At the heart of this site lay a glutamate, set in a strand of the target with hydrophobic neighbours on one side and polar loops nearby. The target was a bacterial dTDP-4-dehydrorhamnose 3,5-epimerase, and the binder was an antibody Fv, its heavy chain (HC) and light chain (LC) each numbered sequentially. Every structure and binding effect here was computed, and none was measured.

The target sequence: MTRHWQRIESLVSGSMEVPGLPGVRLDTIPVFPDPRGTLHELFRVDEVPPGFQPLMACSSWSHSGVVRGPHQHVQQDDYFTFAGPSDFLVALWDARPGAAGADRGWLIEAGQTHPLHIYVPRGVVHGYKNVGSVSGLVVTVTSLLYRGWGRRDPVDEIRHELDPKVPYVFPEV

The starting antibody: VH: EVQLEESGGGLVTPGGSLRLSCAASGYTIGNQPHSWVRQTPEKRLEWVAFITANSGQTSYPDTVKGRFTISRDDAKNTLYLQMSSLQSEDTAMYYCTRHADFTFKYWGRGTTLTVSS VL: QAVVTQESALTTSPGETVTLTCRSSTGDVGGVYTANWVQEKPDHLFTGLIGATDLRSAGVPVRFSGSLIGGKAALTITGAQTEDEAIYFCALRHILTWVFGGGTKLTVL

Folding the sequences together gives this model.
Amino acid sequence: MTRHWQRIESLVSGSMEVPGLPGVRLDTIPVFPDPRGTLHELFRVDEVPPGFQPLMACSSWSHSGVVRGPHQHVQQDDYFTFAGPSDFLVALWDARPGAAGADRGWLIEAGQTHPLHIYVPRGVVHGYKNVGSVSGLVVTVTSLLYRGWGRRDPVDEIRHELDPKVPYVFPEV
Amino acid sequence: EVQLEESGGGLVTPGGSLRLSCAASGYTIGNQPHSWVRQTPEKRLEWVAFITANSGQTSYPDTVKGRFTISRDDAKNTLYLQMSSLQSEDTAMYYCTRHADFTFKYWGRGTTLTVSS
Amino acid sequence: QAVVTQESALTTSPGETVTLTCRSSTGDVGGVYTANWVQEKPDHLFTGLIGATDLRSAGVPVRFSGSLIGGKAALTITGAQTEDEAIYFCALRHILTWVFGGGTKLTVL
């Protein structure tokens, strides 16, 4: 059980590293509205964190109330976009060597009311819950191809939600 | 300390226009979602406008759509509500509110709009 | 537009558990809507307590909780205190629109 939760309420414009969680970065999303709707960029190679090499993009749709994760990657870094539909509560834990592990967690509001990119490097455990009433979209730009070139490799994922002795549990709210 | 201070209310004749202002302090207004909510003389609360963090996507109930515009000036840390084609039903105390934890968490003290002939 | 219905008034005593409810004419909370709960104390002092139906806002006493009961939103005060005497509004959210209920006047005697 996580004993210490930190809510991240303040996000200044631009980018910030999450306090106490090295290498995890929040970026604001400029959104360009017009009479037809809106447009926003998912990533730019001149703006992503140094050393992040985007190779693939995917999207997931989650029904209301659904939690995805918690899980982590061994060699993959993720650049998430939470820009709607719906809102998400995002939970993070640092499973990297020497870190607090499951003892300390971070909570971030992200989605249609609070558009954010979240950079999650390998070794950071993450999960997100659709807290709205409609299906929600999360776009992920990844530093590895899903199952490698030609889909010949195993998935780079440790799925903590499948572990019966799970130390990483998405908080009940 | 998060503080919100509304101003610009007053007496307007039907069909008139008015802009309300909300000065924010203790945080950067553009990084947080905001609403305008009004309390009618009958003490009912009505949500009338919303703006997202950063992107500035807006929404309105049908009762004010096309007449009210929420906007924000990040350099002045100020939220606005531009109102036009005002009617007697728009008479209310108007609050600006900052969303947090997916709710209307922080509220100002309000500014009064009266629409009468 | 939806009609959002709350009890007009409830009375409780210090130490008792009380539950306020909130429903919509046009759909279930948890299906179509999520719920927000807002407290109004004297001199127009408003504060948000609960968002996303069951997320207690930071700094809100743990005696306040949000839940779903049969398609309605519920605000439960476990061990009511005299300072909890207030008007409690729910707001039901769909996507980026909100509709407030009429509010429940809670009296703590």

At the outset, HC D101 and F102 of CDR-H3 met that glutamate, target E109. CDR-H2 lay against target T113 and H114, while the light chain covered target Q112 and V131 to S133. Each variant was built on the best design so far, the template, and compared with it.

## Variant 1: HC F102Y

HC F102Y, in CDR-H3, made a poorer predicted binder. The phenylalanine had rested against target D87, E109 and V131. Tyrosine kept those contacts and added hydrogen bonds to the backbone of target F88 and A110. The contacts did not explain the loss, though burying a hydroxyl can cost as much as its hydrogen bonds repay.

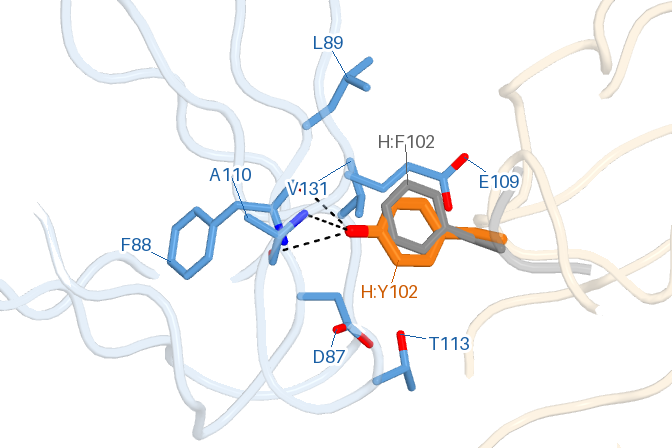
HC F102Y near target D87, F88, E109, A110 and V131, with the old side chain gray, the new one orange and target residues blue. These views use one predicted model apiece and draw its polar contacts as dashes; some don't hold up in repeat predictions, and the text doesn't count them.

## Variant 2: LC L96Q

With LC L96Q, in CDR-L3, computed binding went down sharply. Leucine had leaned on target Q112, whereas the glutamine variant could not be placed with confidence, leaving no new contacts to interpret.

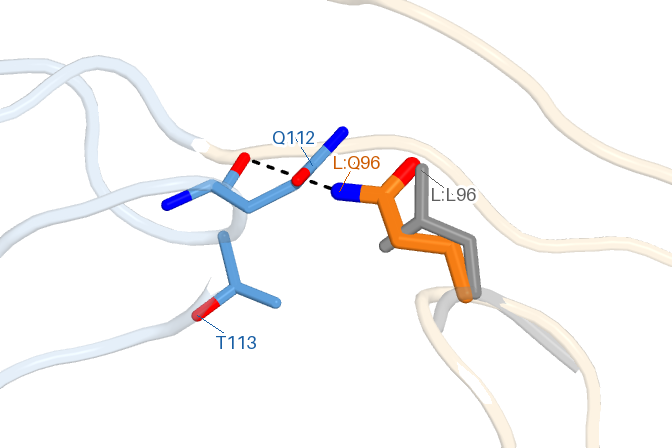
LC L96Q beside target Q112 and T113.

## Variant 3: LC A52L

LC A52L, in CDR-L2, was strongly disfavored by the calculation. Alanine had sat against target V131, and with leucine no reliable arrangement of the complex emerged. Perhaps there was room for little more than a methyl group.

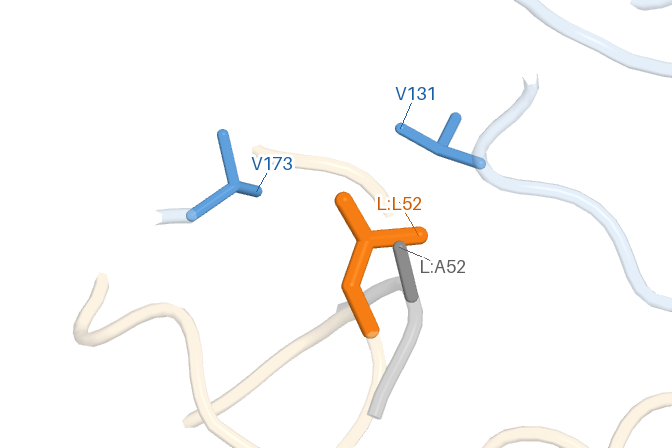
LC A52L with target V131 and V173.

## Variant 4: LC I95G

Predicted binding was stronger with LC I95G, in CDR-L3, and this became the template. Isoleucine had only grazed target Q112, S133 and V134, and glycine just brushed S133. With no contact gained, the benefit may have come from shedding bulk or letting the loop bend more freely.

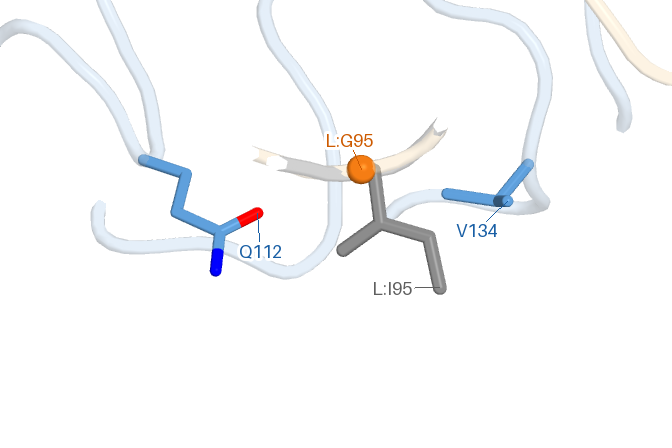
LC I95G near target Q112 and V134.

## Variant 5: LC L96Q

Repeated on the new template, LC L96Q was predicted to be harmful. This time glutamine lay against target Q112, as leucine had. The partner was unchanged, so leucine's nonpolar surface may simply have made the better fit.

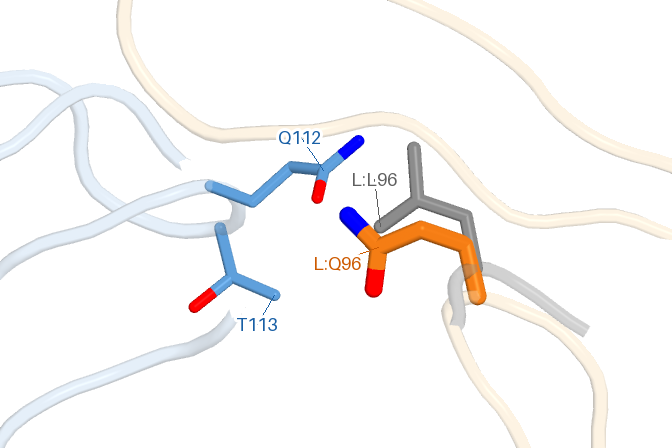
LC L96Q shown with target Q112 and T113.

## Variant 6: LC A52F and L96H

Together, LC A52F and LC L96H gave a much poorer predicted binder. The old residues had touched target V131 and Q112 respectively, but the new complex was too uncertain to read. Crowding at LC 52 would fit variant 3, although neither mutation could be blamed alone.

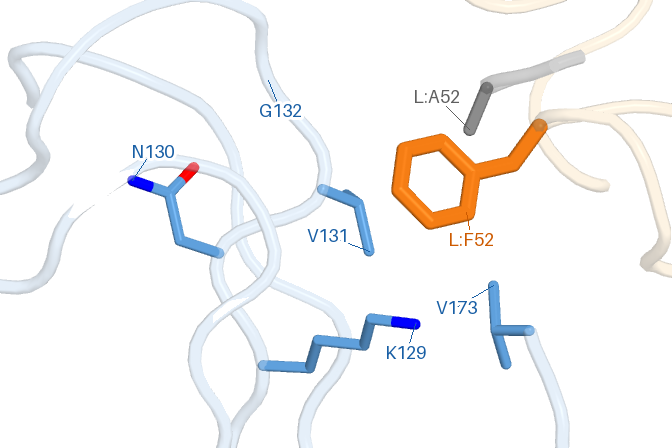
LC A52F among target K129, N130, V131, G132 and V173.

## Variant 7: LC L96R

Predicted binding was far weaker with LC L96R. Arginine kept leucine's contact with target Q112 and added a hydrogen bond to its backbone, while HC N54 gained one to the backbone of target P115. These gains left the result unexplained, but partly burying a charge may have been costly.

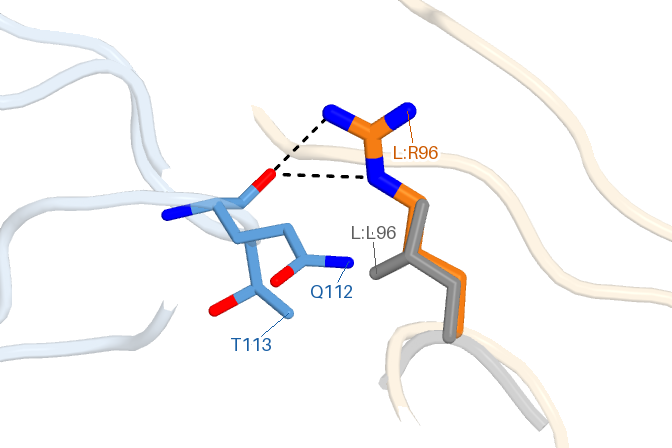
LC L96R next to target Q112 and T113.

## Variant 8: HC A53V

HC A53V, in CDR-H2, was disfavored by the calculation. Alanine had touched target H114 and shared a backbone-to-backbone hydrogen bond with target T113. Valine kept only the H114 contact, and HC T52 also came away from T113. The branched side chain probably nudged the loop outward.

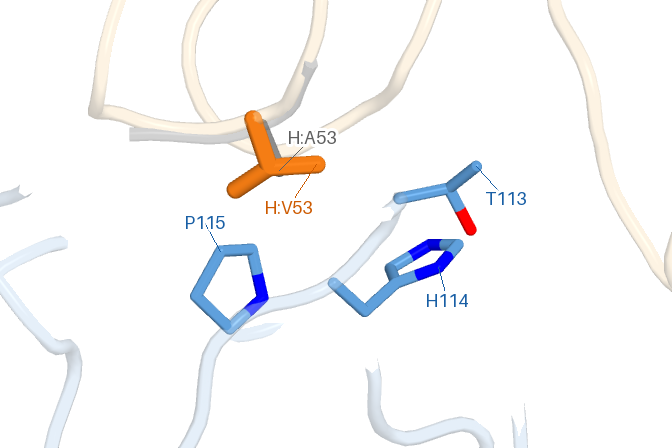
HC A53V alongside target T113, H114 and P115.

## Variant 9: HC Y27R and F102Y

With HC Y27R and HC F102Y, computed binding went up, and both were carried forward. In CDR-H1, HC Y27 had made no lasting contact, whereas arginine formed a salt bridge with target E9. HC Y102 again bonded to the backbone of target F88 and A110, and traded contact with L89 for F88. Since F102Y alone had been disfavored earlier, the salt bridge was the likelier source of the gain, though Y27R was never tried alone.

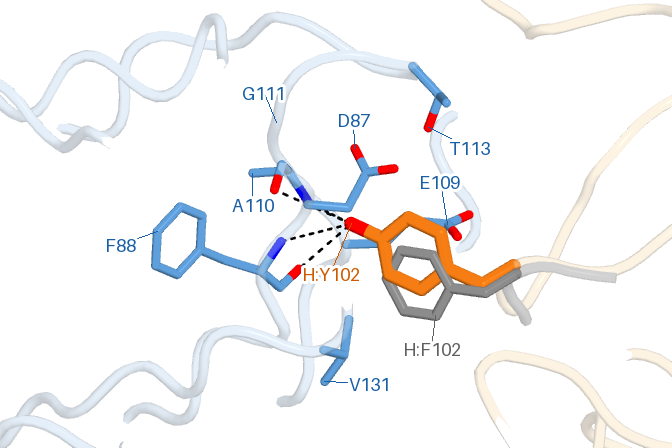
HC F102Y with target D87, F88, E109, A110 and V131.

## Variant 10: LC L96A

LC L96A made a poorer predicted binder. Alanine scarcely reached target Q112, where leucine had fitted closely, and added contact between HC D101 and target R7 did not compensate. Being nonpolar was apparently insufficient without leucine's reach.

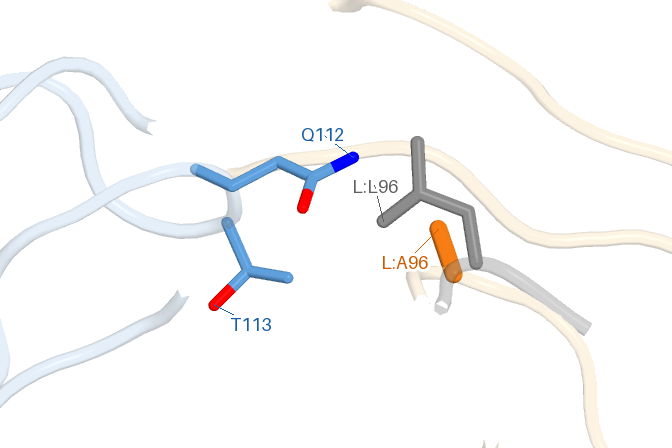
LC L96A near target Q112 and T113.

## Variant 11: HC D101F

Predicted binding was far stronger with HC D101F, in CDR-H3, which joined the template. Aspartate had formed a salt bridge with target R7. Phenylalanine gave that up, kept the backbone hydrogen bond to target E109, and nestled among target R7, I8, E9, L89, L107, I108 and E109. HC Q32 also gained a hydrogen bond to the backbone of target E9. The ring seemed to fill a hydrophobic patch edged by charged residues, and removing a negative charge near E109 may also have helped.

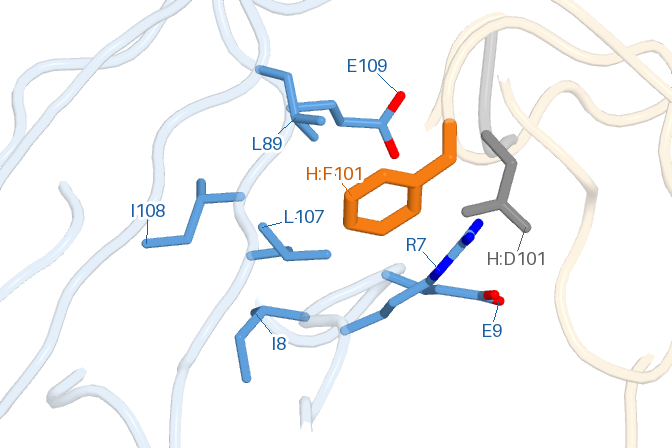
HC D101F among target R7, I8, E9, L89, L107, I108 and E109.

## Variant 12: HC Y106S

HC Y106S, in CDR-H3, was predicted to be harmless but no improvement, so the template stayed. Tyrosine had hydrogen-bonded to target E9, while serine made no persistent contact. That bond appeared dispensable, perhaps because HC R27 and K105 also paired with E9 in the template.

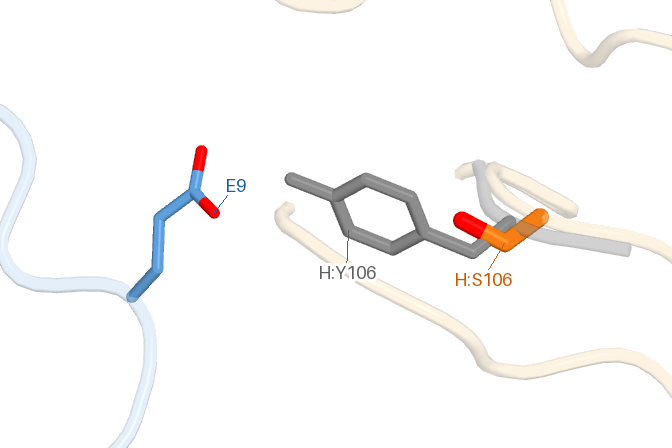
HC Y106S and target E9.

## Variant 13: LC D54S and R56N

LC D54S and LC R56N, both in CDR-L2, left computed binding about the same and were not kept. LC 54 lost a faint contact with target K129 and still skimmed V173. LC 56 kept its hydrogen bond to target R7, made through its own backbone and so plausibly indifferent to the side chain. Elsewhere, the heavy chain gained contacts with target S10, V12 and H114 and lost some with I8 and E9, shifts that may have cancelled out.

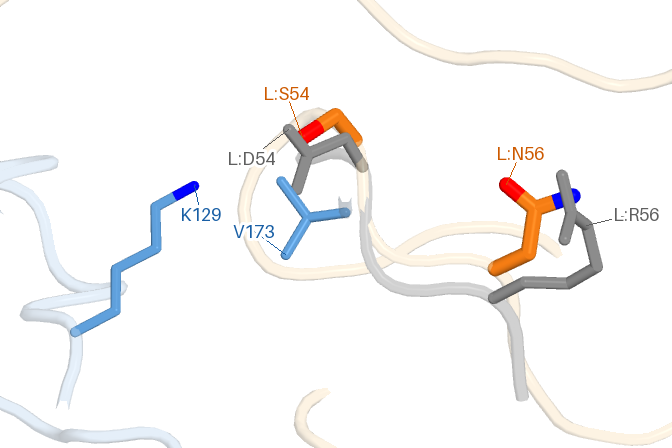
LC D54S and R56N with target K129 and V173.

## Variant 14: HC Y102F

The reversion HC Y102F left predicted binding essentially unchanged, and the template kept tyrosine. Phenylalanine lost the hydrogen bonds to the backbone of target F88 and A110, but retained the ring's contacts and added L89. The hydroxyl seemed to contribute little, pointing again to HC Y27R in variant 9.

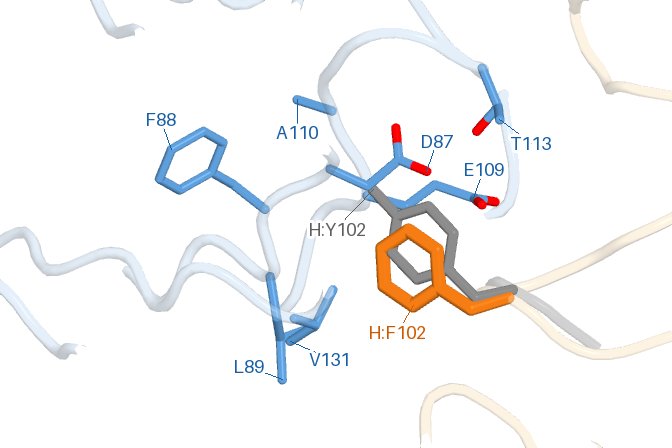
HC Y102F with target D87, F88, L89, E109, A110 and V131.

## What the predictions favored

The best design was variant 11, a far better predicted binder than the start, carrying HC Y27R, D101F and F102Y with LC I95G.

Its sequence: VH: EVQLEESGGGLVTPGGSLRLSCAASGRTIGNQPHSWVRQTPEKRLEWVAFITANSGQTSYPDTVKGRFTISRDDAKNTLYLQMSSLQSEDTAMYYCTRHAFYTFKYWGRGTTLTVSS VL: QAVVTQESALTTSPGETVTLTCRSSTGDVGGVYTANWVQEKPDHLFTGLIGATDLRSAGVPVRFSGSLIGGKAALTITGAQTEDEAIYFCALRHGLTWVFGGGTKLTVL

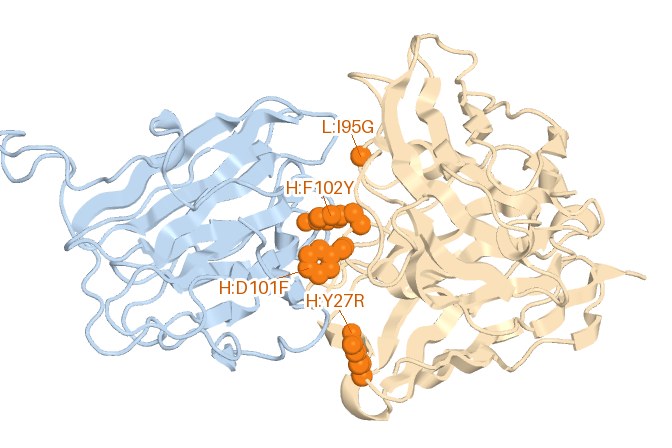
The whole final complex, with the target pale blue, the binder pale orange and side chains that differ from the start as orange spheres.

Above all, the predictions favored two aromatic rings beside target E109: phenylalanine at HC 101, against target I8, L89, L107 and I108, and phenylalanine or tyrosine at HC 102, against target D87 and V131. They also favored glycine at LC 95 and, apparently, arginine at HC 27 to meet target E9.

Around that core, they preferred alanine at HC 53 by target T113, alanine at LC 52 by target V131, and leucine at LC 96 by target Q112. They disfavored enlarging either alanine, or making that leucine shorter, polar or charged. Extra hydrogen bonds were a poor guide, and the largest predicted gain came from exchanging a salt bridge for broad nonpolar contact.